# Fitting a nanobody to a helical PPR surface

How can a nanobody grip a helical surface where oily side chains lie among polar and charged ones? Covering nonpolar groups releases water, but burying a polar group without a partner carries a cost. The target here is a PROP1-like PPR domain-containing protein from fabids. All structures and binding effects below come from computation, not experiment.

Target sequence: MAMASSANKKKPKNNQTPESQFSCNLNFYSKSKDLHSAISLYDTALSQSTRLNQHHFNTLLYLCSISLNDPSTKDLSLRYGFRVFDHMVSNGIKTQ

Starting nanobody: DVQLQASGGGSVQAGGSLRLSCVASQNLEYIIALGWYRQVPGSQRERVALIFVGYTKYAGSVEGRFTISRDNAKNSIYLQMNNLKPEDSAVYYCRAGSLDLYWGQGTQVTVSS

This is the structural model for those sequences.
């Protein structure tokens, strides 16, 4: 942290990465059970080639799993549950 | 960490059956997605069967012939493979959809014509 002009103030650096911002947004949507927003976030990350980690996949799979109980989100939950799982497995093969 | 070990492979004549097993190092009850994959040398690993919260999905080439199941008491998932064909020959692997998992050694299935 390099700050030159004021001894009493420390301006924090903003080091957010696409992955860090994705994690923050995903956690928020997961806590609010907002499947549609989480899926939009996921699809956007795919289009931008954002790399996802195991926590991201687990959070997405979990959100899909709890969204199966609502008929309005059941079909979407199944479609993306399978899609996210296949994507997670694909990543594991590459990084092995 | 969950470790998964596939077994039950072997050699069988076309039309035969095999049952593959995958044993986990910890309780599978809380794992919401489990699957079987297979790989022929030089090809990408292909999804064969998947359980997601009690819902199953199969590759089109195996639907009606293979059945995925789970037994939480034995911490195991199974793949019952019936009416086997030479094109089913591959190394079969299992994977669970939570926690950091490694692909263990798979189990070889060889189907002769």
């Amino acid at each position: 942290m390099a700050m030159a002009s004021s001894a009493n103030k420390k301006k924090p650096k903003n080091n957010q990465t696409p992955e860090s911002q994705f994690s923050c947004n995903l956690n928020f949507y997961s806590k609010s059970k907002d499947l549609h927003s989480a899926i939009s976030l996921y699809d956007t990350a795919l289009s931008q080639s954002t790399r996802l980690n195991q926590h991201h996949f687990n959070t997405l799979l979990y959100l899909c799993s709890i969204s199966l109980n609502d008929p309005s989100t059941k079909d979407l939950s199944l479609r993306y549950g399978f899609r996210v799982f296949d994507h997670m497995v694909s990543n594991g093969i590459k990084t092995q | 960490d969950v470790q998964l070990q596939a077994s039950g492979g072997g050699s069988v004549q076309a039309g035969g059956s095999l049952r593959l097993s995958c044993v986990a190092s910890q309780n599978l009850e809380y794992i919401i997605a489990l699957g079987w994959y297979r790989q022929v040398p030089g090809s990408q690993r292909e999804r064969v069967a998947l359980i997601f919260v009690g819902y199953t999905k199969y590759a089109g080439s195996v639907e009606g012939r293979f059945t995925i199941s789970r037994d939480n008491a034995k911490n195991s998932i199974y793949l019952q493979m019936n009416n086997l064909k030479p094109e089913d020959s591959a190394v079969y692997y299992c994977r669970a959809g939570s926690l950091d998992l490694y692909w263990g050694q798979g189990t070889q299935v060889t189907v002769s014509s």

Numbering runs sequentially along each chain, without an antibody scheme. Each step alters the parent sequence, the best nanobody so far.

## Step 1

In CDR2, Val53 meets target Ser65 and Leu68, and Tyr55 meets target Lys74 and Leu78. In CDR3, Ala96 grazes target Phe85. Is p.Val53Gly + p.Tyr55Ser + p.Ala96Leu predicted to bind worse?

Yes, much worse. Gly53 and Ser55 only skim the target, and Leu96 finds no lasting partner. Lost CDR2 packing is the likely cause.

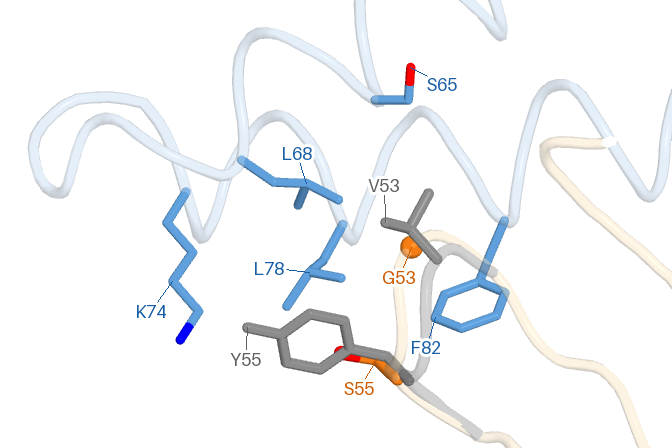
Replacements p.Tyr55Ser + p.Val53Gly near target Ser65, Leu68, Lys74 and Leu78, with old side chains gray, new ones orange and target residues blue. Each close-up shows one of several predicted models, with close polar atoms joined by dashes; only those that persist from model to model count as bonds in the text.

## Step 2

Tyr55 lies against target Lys74 and Leu78. With p.Tyr55Arg alone, would you expect a stronger or weaker binder?

Much weaker, in the prediction. Arg55 still reaches target Leu78 but brings a positive charge close to target Lys74, so repulsion probably compounds the loss of the ring.

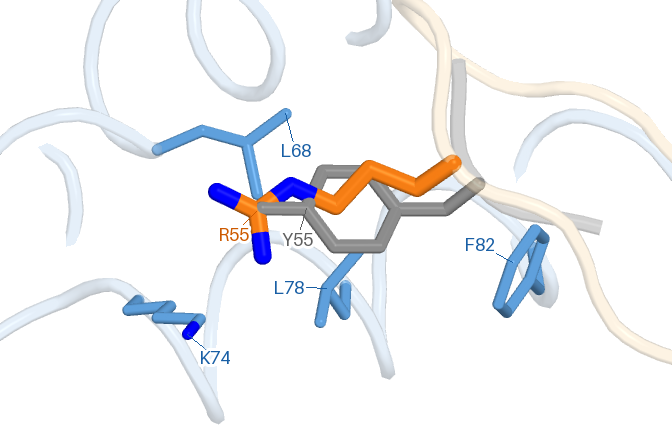
Replacement p.Tyr55Arg near target Lys74 and Leu78.

## Step 3

Ala33 in CDR1 touches target Phe85. Phe52 in CDR2 nestles among target Cys64, Ser65, Leu68, Gly81 and Phe82, while Gly97 in CDR3 brushes target Leu61, Phe85 and Met88. Say what p.Ala33Leu + p.Phe52Tyr + p.Gly97Asp does to the modelled interaction.

It loosens it greatly. The nanobody cannot be placed reliably, so no contacts explain the result. A carboxylate among nonpolar groups is one suspect.

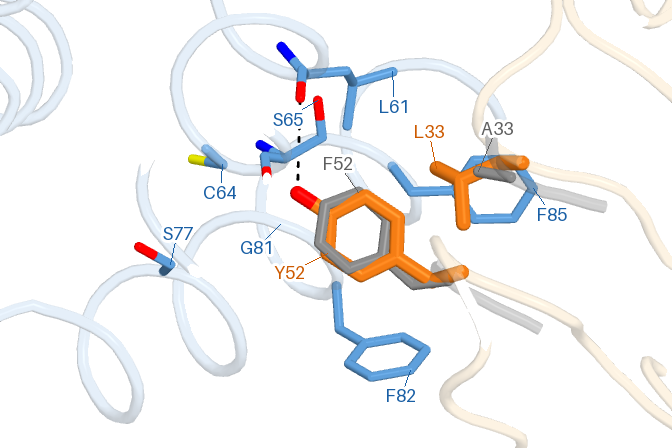
Replacements p.Phe52Tyr + p.Ala33Leu near target Cys64, Ser65, Phe82 and Phe85.

## Step 4

Leu34 in CDR1 grazes target Phe85, Phe52 spans target Cys64 to Phe82, and Gly97 skims target Leu61, Phe85 and Met88. Up, down or flat: where does p.Leu34Thr + p.Phe52Leu + p.Gly97Gln send predicted binding?

Down. Gln97 settles against those neighbors and hydrogen-bonds to target Asn58, but Thr34 loses touch and Leu52 keeps only target Gly81 and Phe82. The loss at 52 plausibly outweighs the gain at 97.

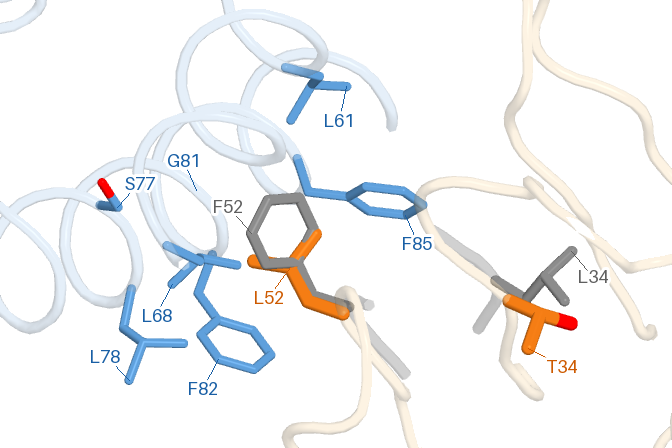
Replacements p.Phe52Leu + p.Leu34Thr near target Leu68, Gly81, Phe82 and Phe85.

## Step 5

CDR3 makes only light contacts through Gly97 (target Leu61, Phe85, Met88), Leu99 (target Gln54, Asn58) and Asp100 (target Gln54). Is p.Gly97Phe + p.Leu99Gly + p.Asp100Asn expected to bind worse?

No, better, and it becomes the parent sequence. Phe97 presses against target Asn58, Leu61, Phe85 and Met88. The Gly99 backbone hydrogen-bonds to target Asn58, which Asn100 brushes. Covering this mostly oily patch probably helps, though the three replacements share the credit.

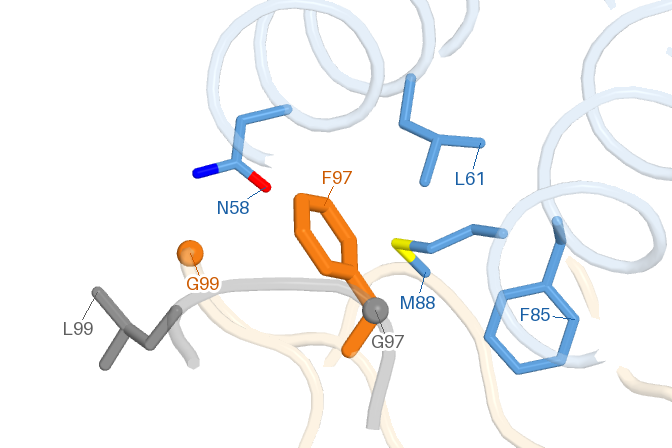
Replacements p.Gly97Phe + p.Leu99Gly near target Asn58, Leu61, Phe85 and Met88.

## Step 6

Ala33 rests on target Phe85, which Leu34 only grazes. Would p.Ala33Leu + p.Leu34Ala give a stronger or weaker predicted binder?

Neither; it is comparable, and the parent sequence stays. Leu33 adds target Leu61 and Phe52 gains target Leu78, but Val53 loses target Ser65. These changes may cancel.

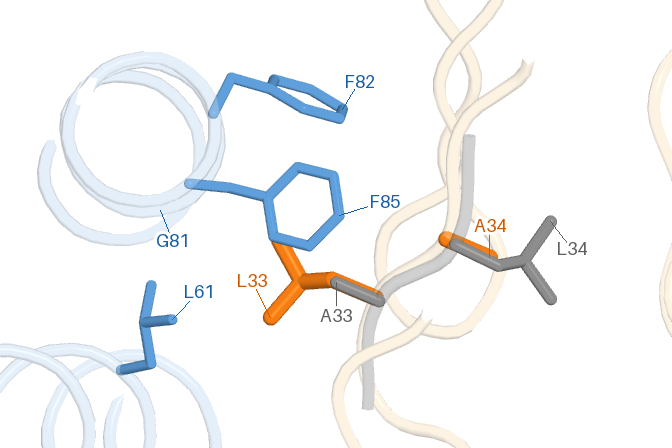
Replacements p.Ala33Leu + p.Leu34Ala near target Leu61 and Phe85.

## Step 7

Phe52 contacts target Cys64, Ser65, Gly81 and Phe82, and Leu101 in CDR3 covers target Met88 and Val89. Say what p.Phe52Leu + p.Leu101Gly does to the computed interaction.

It loosens it sharply. Leu52 trades target Cys64 and Ser65 for Phe85, and Gly101 holds nothing. The nanobody shifts, parting framework Tyr37, Arg45 and Arg47 from target Val89, Ile93 and Asp86, respectively. Shrinking two separate supports probably unseats it.

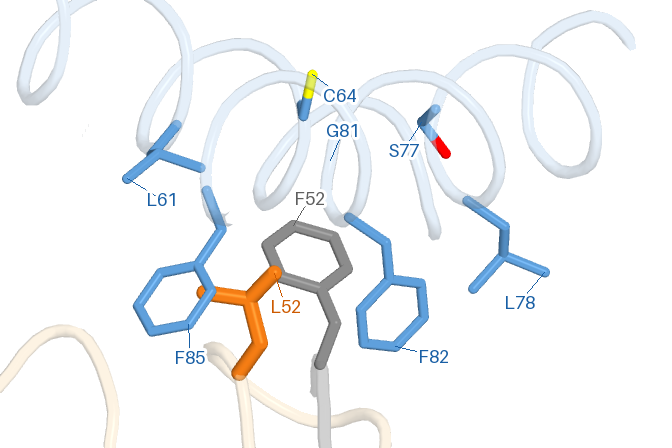
Replacement p.Phe52Leu near target Cys64, Gly81, Phe82 and Phe85.

## Step 8

Gly35 in CDR1 skims target Phe85, Phe97 covers the patch around target Leu61, and Gly99 bonds to target Asn58. Does predicted binding go up, down or stay flat with p.Gly35Tyr + p.Phe97Tyr + p.Gly99Ser?

Down. Tyr97 keeps its packing, and both it and the Ser99 backbone hydrogen-bond to target Asn58. Tyr35 reaches target Phe85 and Val89, but Tyr37 and Arg95 lose that valine and Arg47 loses target Asp86. The new ring at 35 may crowd its neighbors.

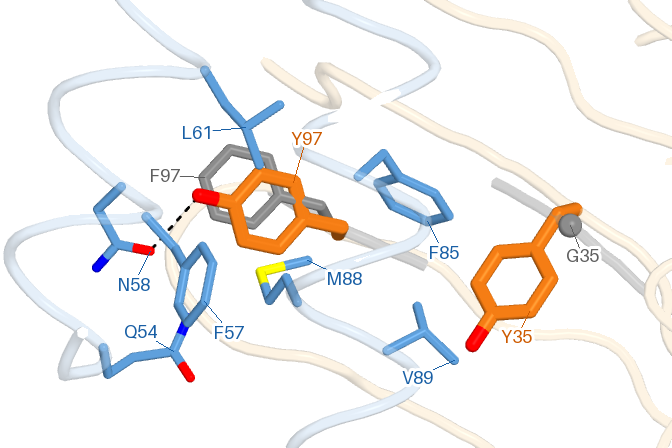
Replacements p.Phe97Tyr + p.Gly35Tyr near target Asn58, Leu61, Phe85 and Val89.

## Step 9

Phe52 sits by target Cys64, Ser65, Gly81 and Phe82, and Phe97 by target Asn58, Leu61, Phe85 and Met88. Is p.Phe52Tyr + p.Phe97Ser predicted to bind worse?

Yes, worse. Tyr52 hydrogen-bonds to the target backbone at Leu61 and Ser65, but Ser97 retains only target Phe85. Gly99 loses its bond and Leu101 leaves target Met88. The new bonds apparently cannot repay the weakened CDR3 grip.

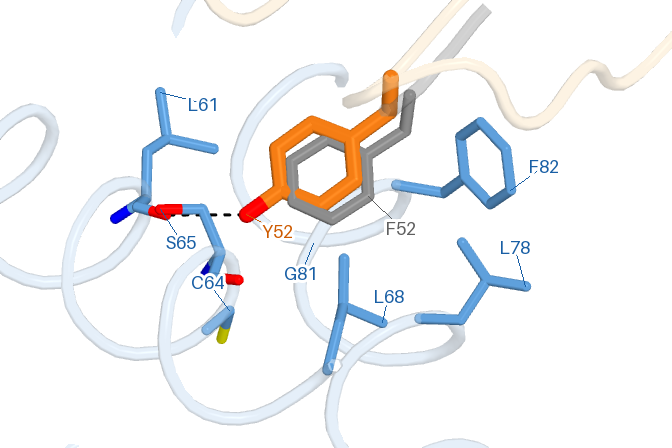
Replacement p.Phe52Tyr near target Leu61, Cys64, Ser65 and Phe82.

## Step 10

Phe97 covers target Leu61, Phe85 and Met88 and touches target Asn58, the backbone partner of Gly99. Would you expect p.Phe97Ile + p.Gly99Arg to bind more strongly or more weakly?

More weakly, by computation. Ile97 keeps the same neighbors, but Arg99 makes no stable contact and Leu101 slips off target Val89. The loop may sit less well, through either replacement.

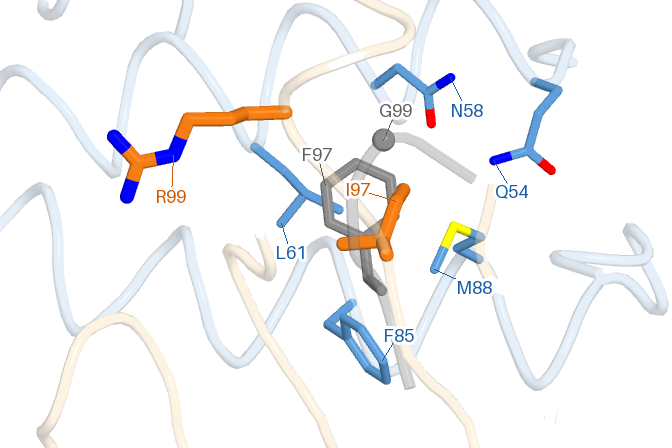
Replacements p.Phe97Ile + p.Gly99Arg near target Asn58, Leu61, Phe85 and Met88.

## Step 11

The nanobody's Lys57, in CDR2, leans on target Phe82. Say what p.Lys57Glu does to the predicted interaction.

Nothing notable; it holds, and lysine stays. Glu57 leans on the same ring, suggesting that the contact relies on the side chain's carbon stem, whatever the charge at its tip.

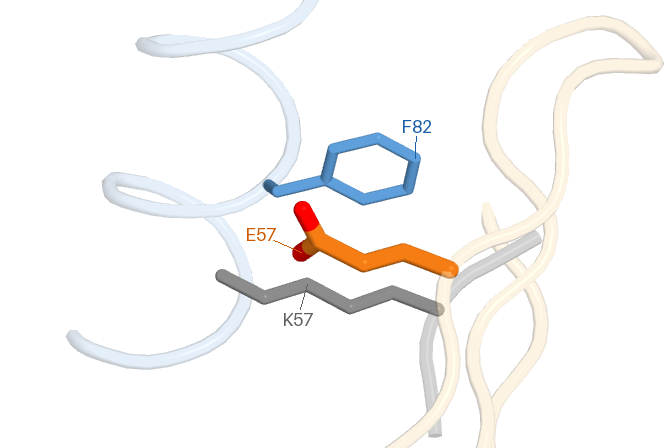
Replacement p.Lys57Glu beside target Phe82.

## Step 12

Leu34 has just a glancing contact with target Phe85. Up, down or flat: how does p.Leu34Ala alone affect modelled binding?

Up, and it is carried forward. Ala34 still only grazes that ring, while Tyr55 gains target Leu68. The benefit is probably indirect, perhaps a change in how the loops settle. It also suggests that Leu33 offsets this gain in step 6.

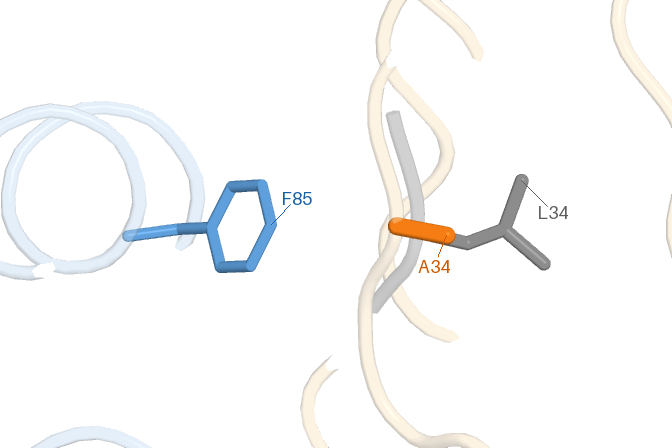
Replacement p.Leu34Ala near target Phe85.

## Step 13

Ile51 in CDR2 brushes target Phe82, Phe97 covers the patch around target Leu61, and Gly99 bonds to target Asn58. Is p.Ile51Tyr + p.Phe97Gln + p.Gly99Pro expected to bind worse?

No, about equally, so the parent sequence stands. Tyr51 remains marginal. Pro99 has no amide hydrogen and the backbone bond disappears, but Gln97 and Asn100 now hydrogen-bond to target Asn58. Gln97 also covers target Leu61, Phe85 and Met88, so a long, neutral polar side chain seems workable here.

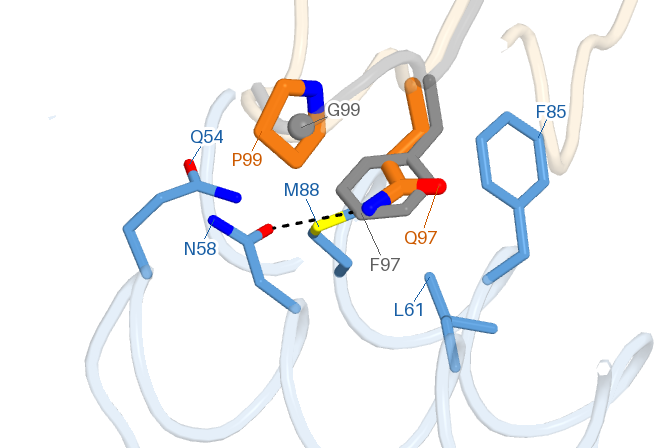
Replacements p.Phe97Gln + p.Gly99Pro near target Asn58, Leu61, Phe85 and Met88.

## Step 14

Ser98 in CDR3 has no regular partner on the target. Would p.Ser98Ala make a stronger or weaker predicted binder?

Neither, and serine stays. Ala98 is just as detached, so the hydroxyl probably contributes little.

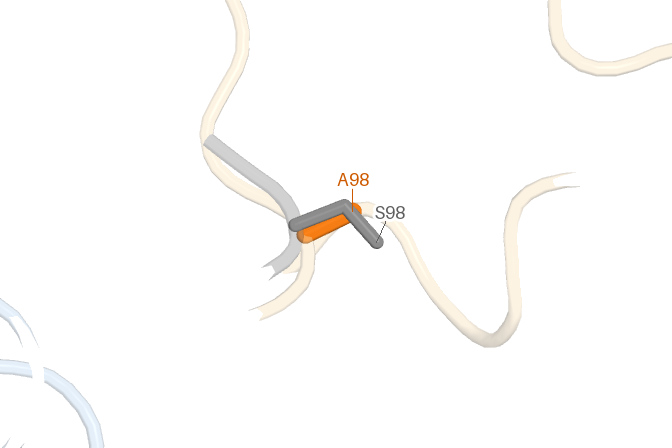
Replacement p.Ser98Ala, with no target residue close enough to draw.

## Step 15

Phe52 spans target Cys64 to Phe82. Tyr55 touches target Leu68, Lys74 and Leu78 and hydrogen-bonds to that lysine, while Phe97 covers the patch around target Leu61. Say what p.Phe52Val + p.Tyr55Gly + p.Phe97Gln does to the modelled interaction.

It loosens it greatly. Val52 keeps only target Gly81 and Phe82, and Gly55 hardly reaches the surface. Gln97 makes the same contacts as in step 13, which points to the missing CDR2 rings.

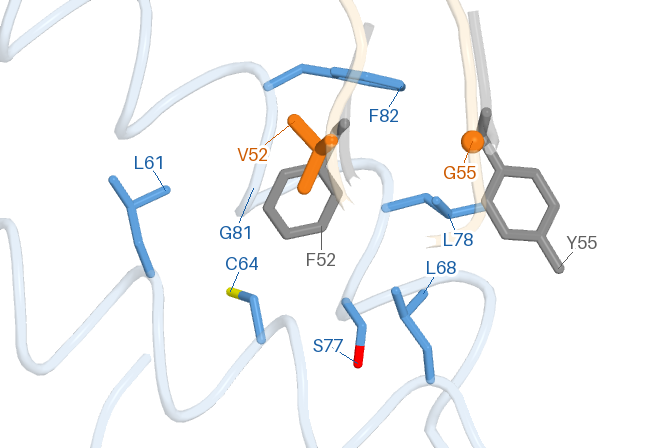
Replacements p.Phe52Val + p.Tyr55Gly near target Cys64, Leu68, Leu78 and Phe82.

## Step 16

Ile32 in CDR1 now just grazes target Ser65, and Arg95 in CDR3 lies against target Val89. Does p.Ile32Leu + p.Arg95Tyr move predicted binding up or down, or leave it flat?

Up, giving a new parent sequence. Leu32 contacts target Leu61 and Ser65, and Tyr95 covers target Phe85 and Val89. Tyr37 exchanges target Asp86 and Val89 for Ile93, while Trp103 regains target Val89. Both replacements plausibly improve nonpolar coverage, though neither is tested alone.

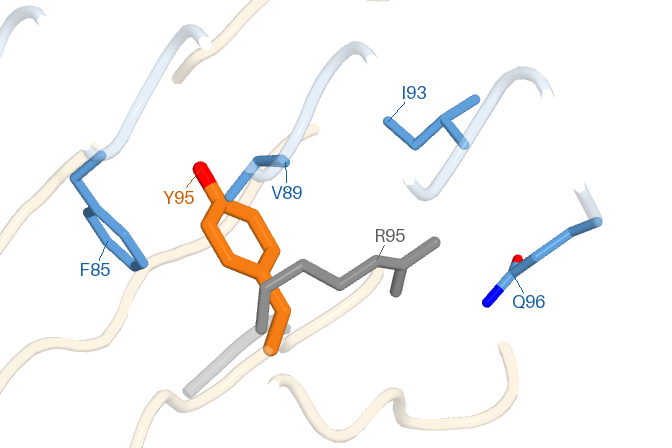
Replacement p.Arg95Tyr near target Phe85, Val89 and Ile93.

## Step 17

Ala34 skims target Phe85, Phe52 spans target Cys64 to Phe82, and Phe97 covers target Asn58, Leu61, Phe85 and Met88. Is p.Ala34Met + p.Phe52Met + p.Phe97Glu predicted to bind worse?

Yes, far worse. No trustworthy arrangement emerges, leaving no contacts to interpret. As in step 3, an acid at 97 accompanies the loss of Phe52, and either could be responsible.

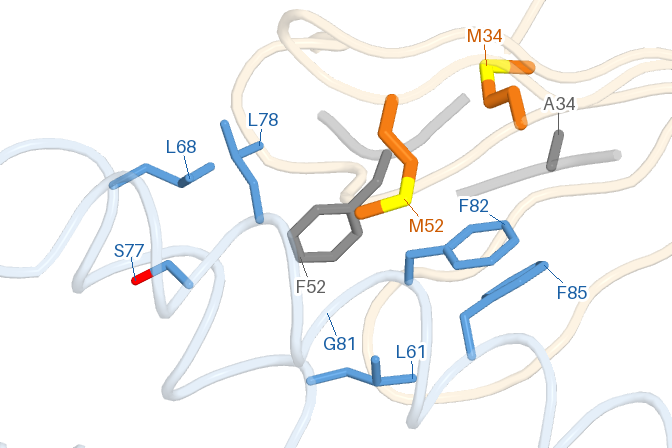
Replacements p.Phe52Met + p.Ala34Met near target Leu68, Gly81, Phe82 and Phe85.

## What does this target want?

The best design comes from step 16 and carries p.Ile32Leu + p.Leu34Ala + p.Arg95Tyr + p.Gly97Phe + p.Leu99Gly + p.Asp100Asn. It is predicted to bind far better than the start, with a confidently modelled interface.

Final nanobody: DVQLQASGGGSVQAGGSLRLSCVASQNLEYILAAGWYRQVPGSQRERVALIFVGYTKYAGSVEGRFTISRDNAKNSIYLQMNNLKPEDSAVYYCYAFSGNLYWGQGTQVTVSS

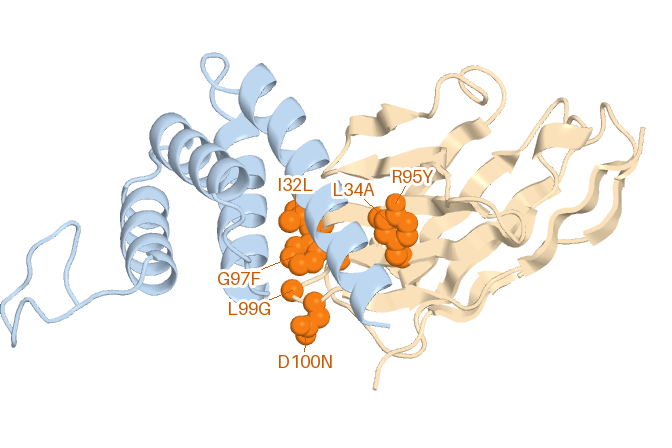
The final complex, with the target pale blue, the nanobody pale orange and side chains that differ from the start as orange spheres.

The predictions favor broad nonpolar coverage with a few polar anchors. In CDR2, they favor Phe52 between target Cys64 and Phe82, and Tyr55 over target Leu68 and Leu78, hydrogen-bonded to target Lys74. Every variant replacing either ring fares worse, although Phe52 is never changed alone.

In CDR3, they favor a substantial uncharged side chain at 97 over target Leu61, Phe85 and Met88, together with a hydrogen bond from the loop to target Asn58. Tyr95 and Leu101 cover target Val89. In CDR1, Leu32 reaches target Leu61, and alanine beats leucine at 34. The framework adds Trp103 against target Val89 and Ile93, and a salt bridge from Arg47 to target Asp86.

Nanobody positions 57 and 98 tolerate the replacements tried. The predictions argue against positive charge beside target Lys74 and, less directly, against acids at 97, bulk at 35 and shrinking positions 52, 53, 55 or 101.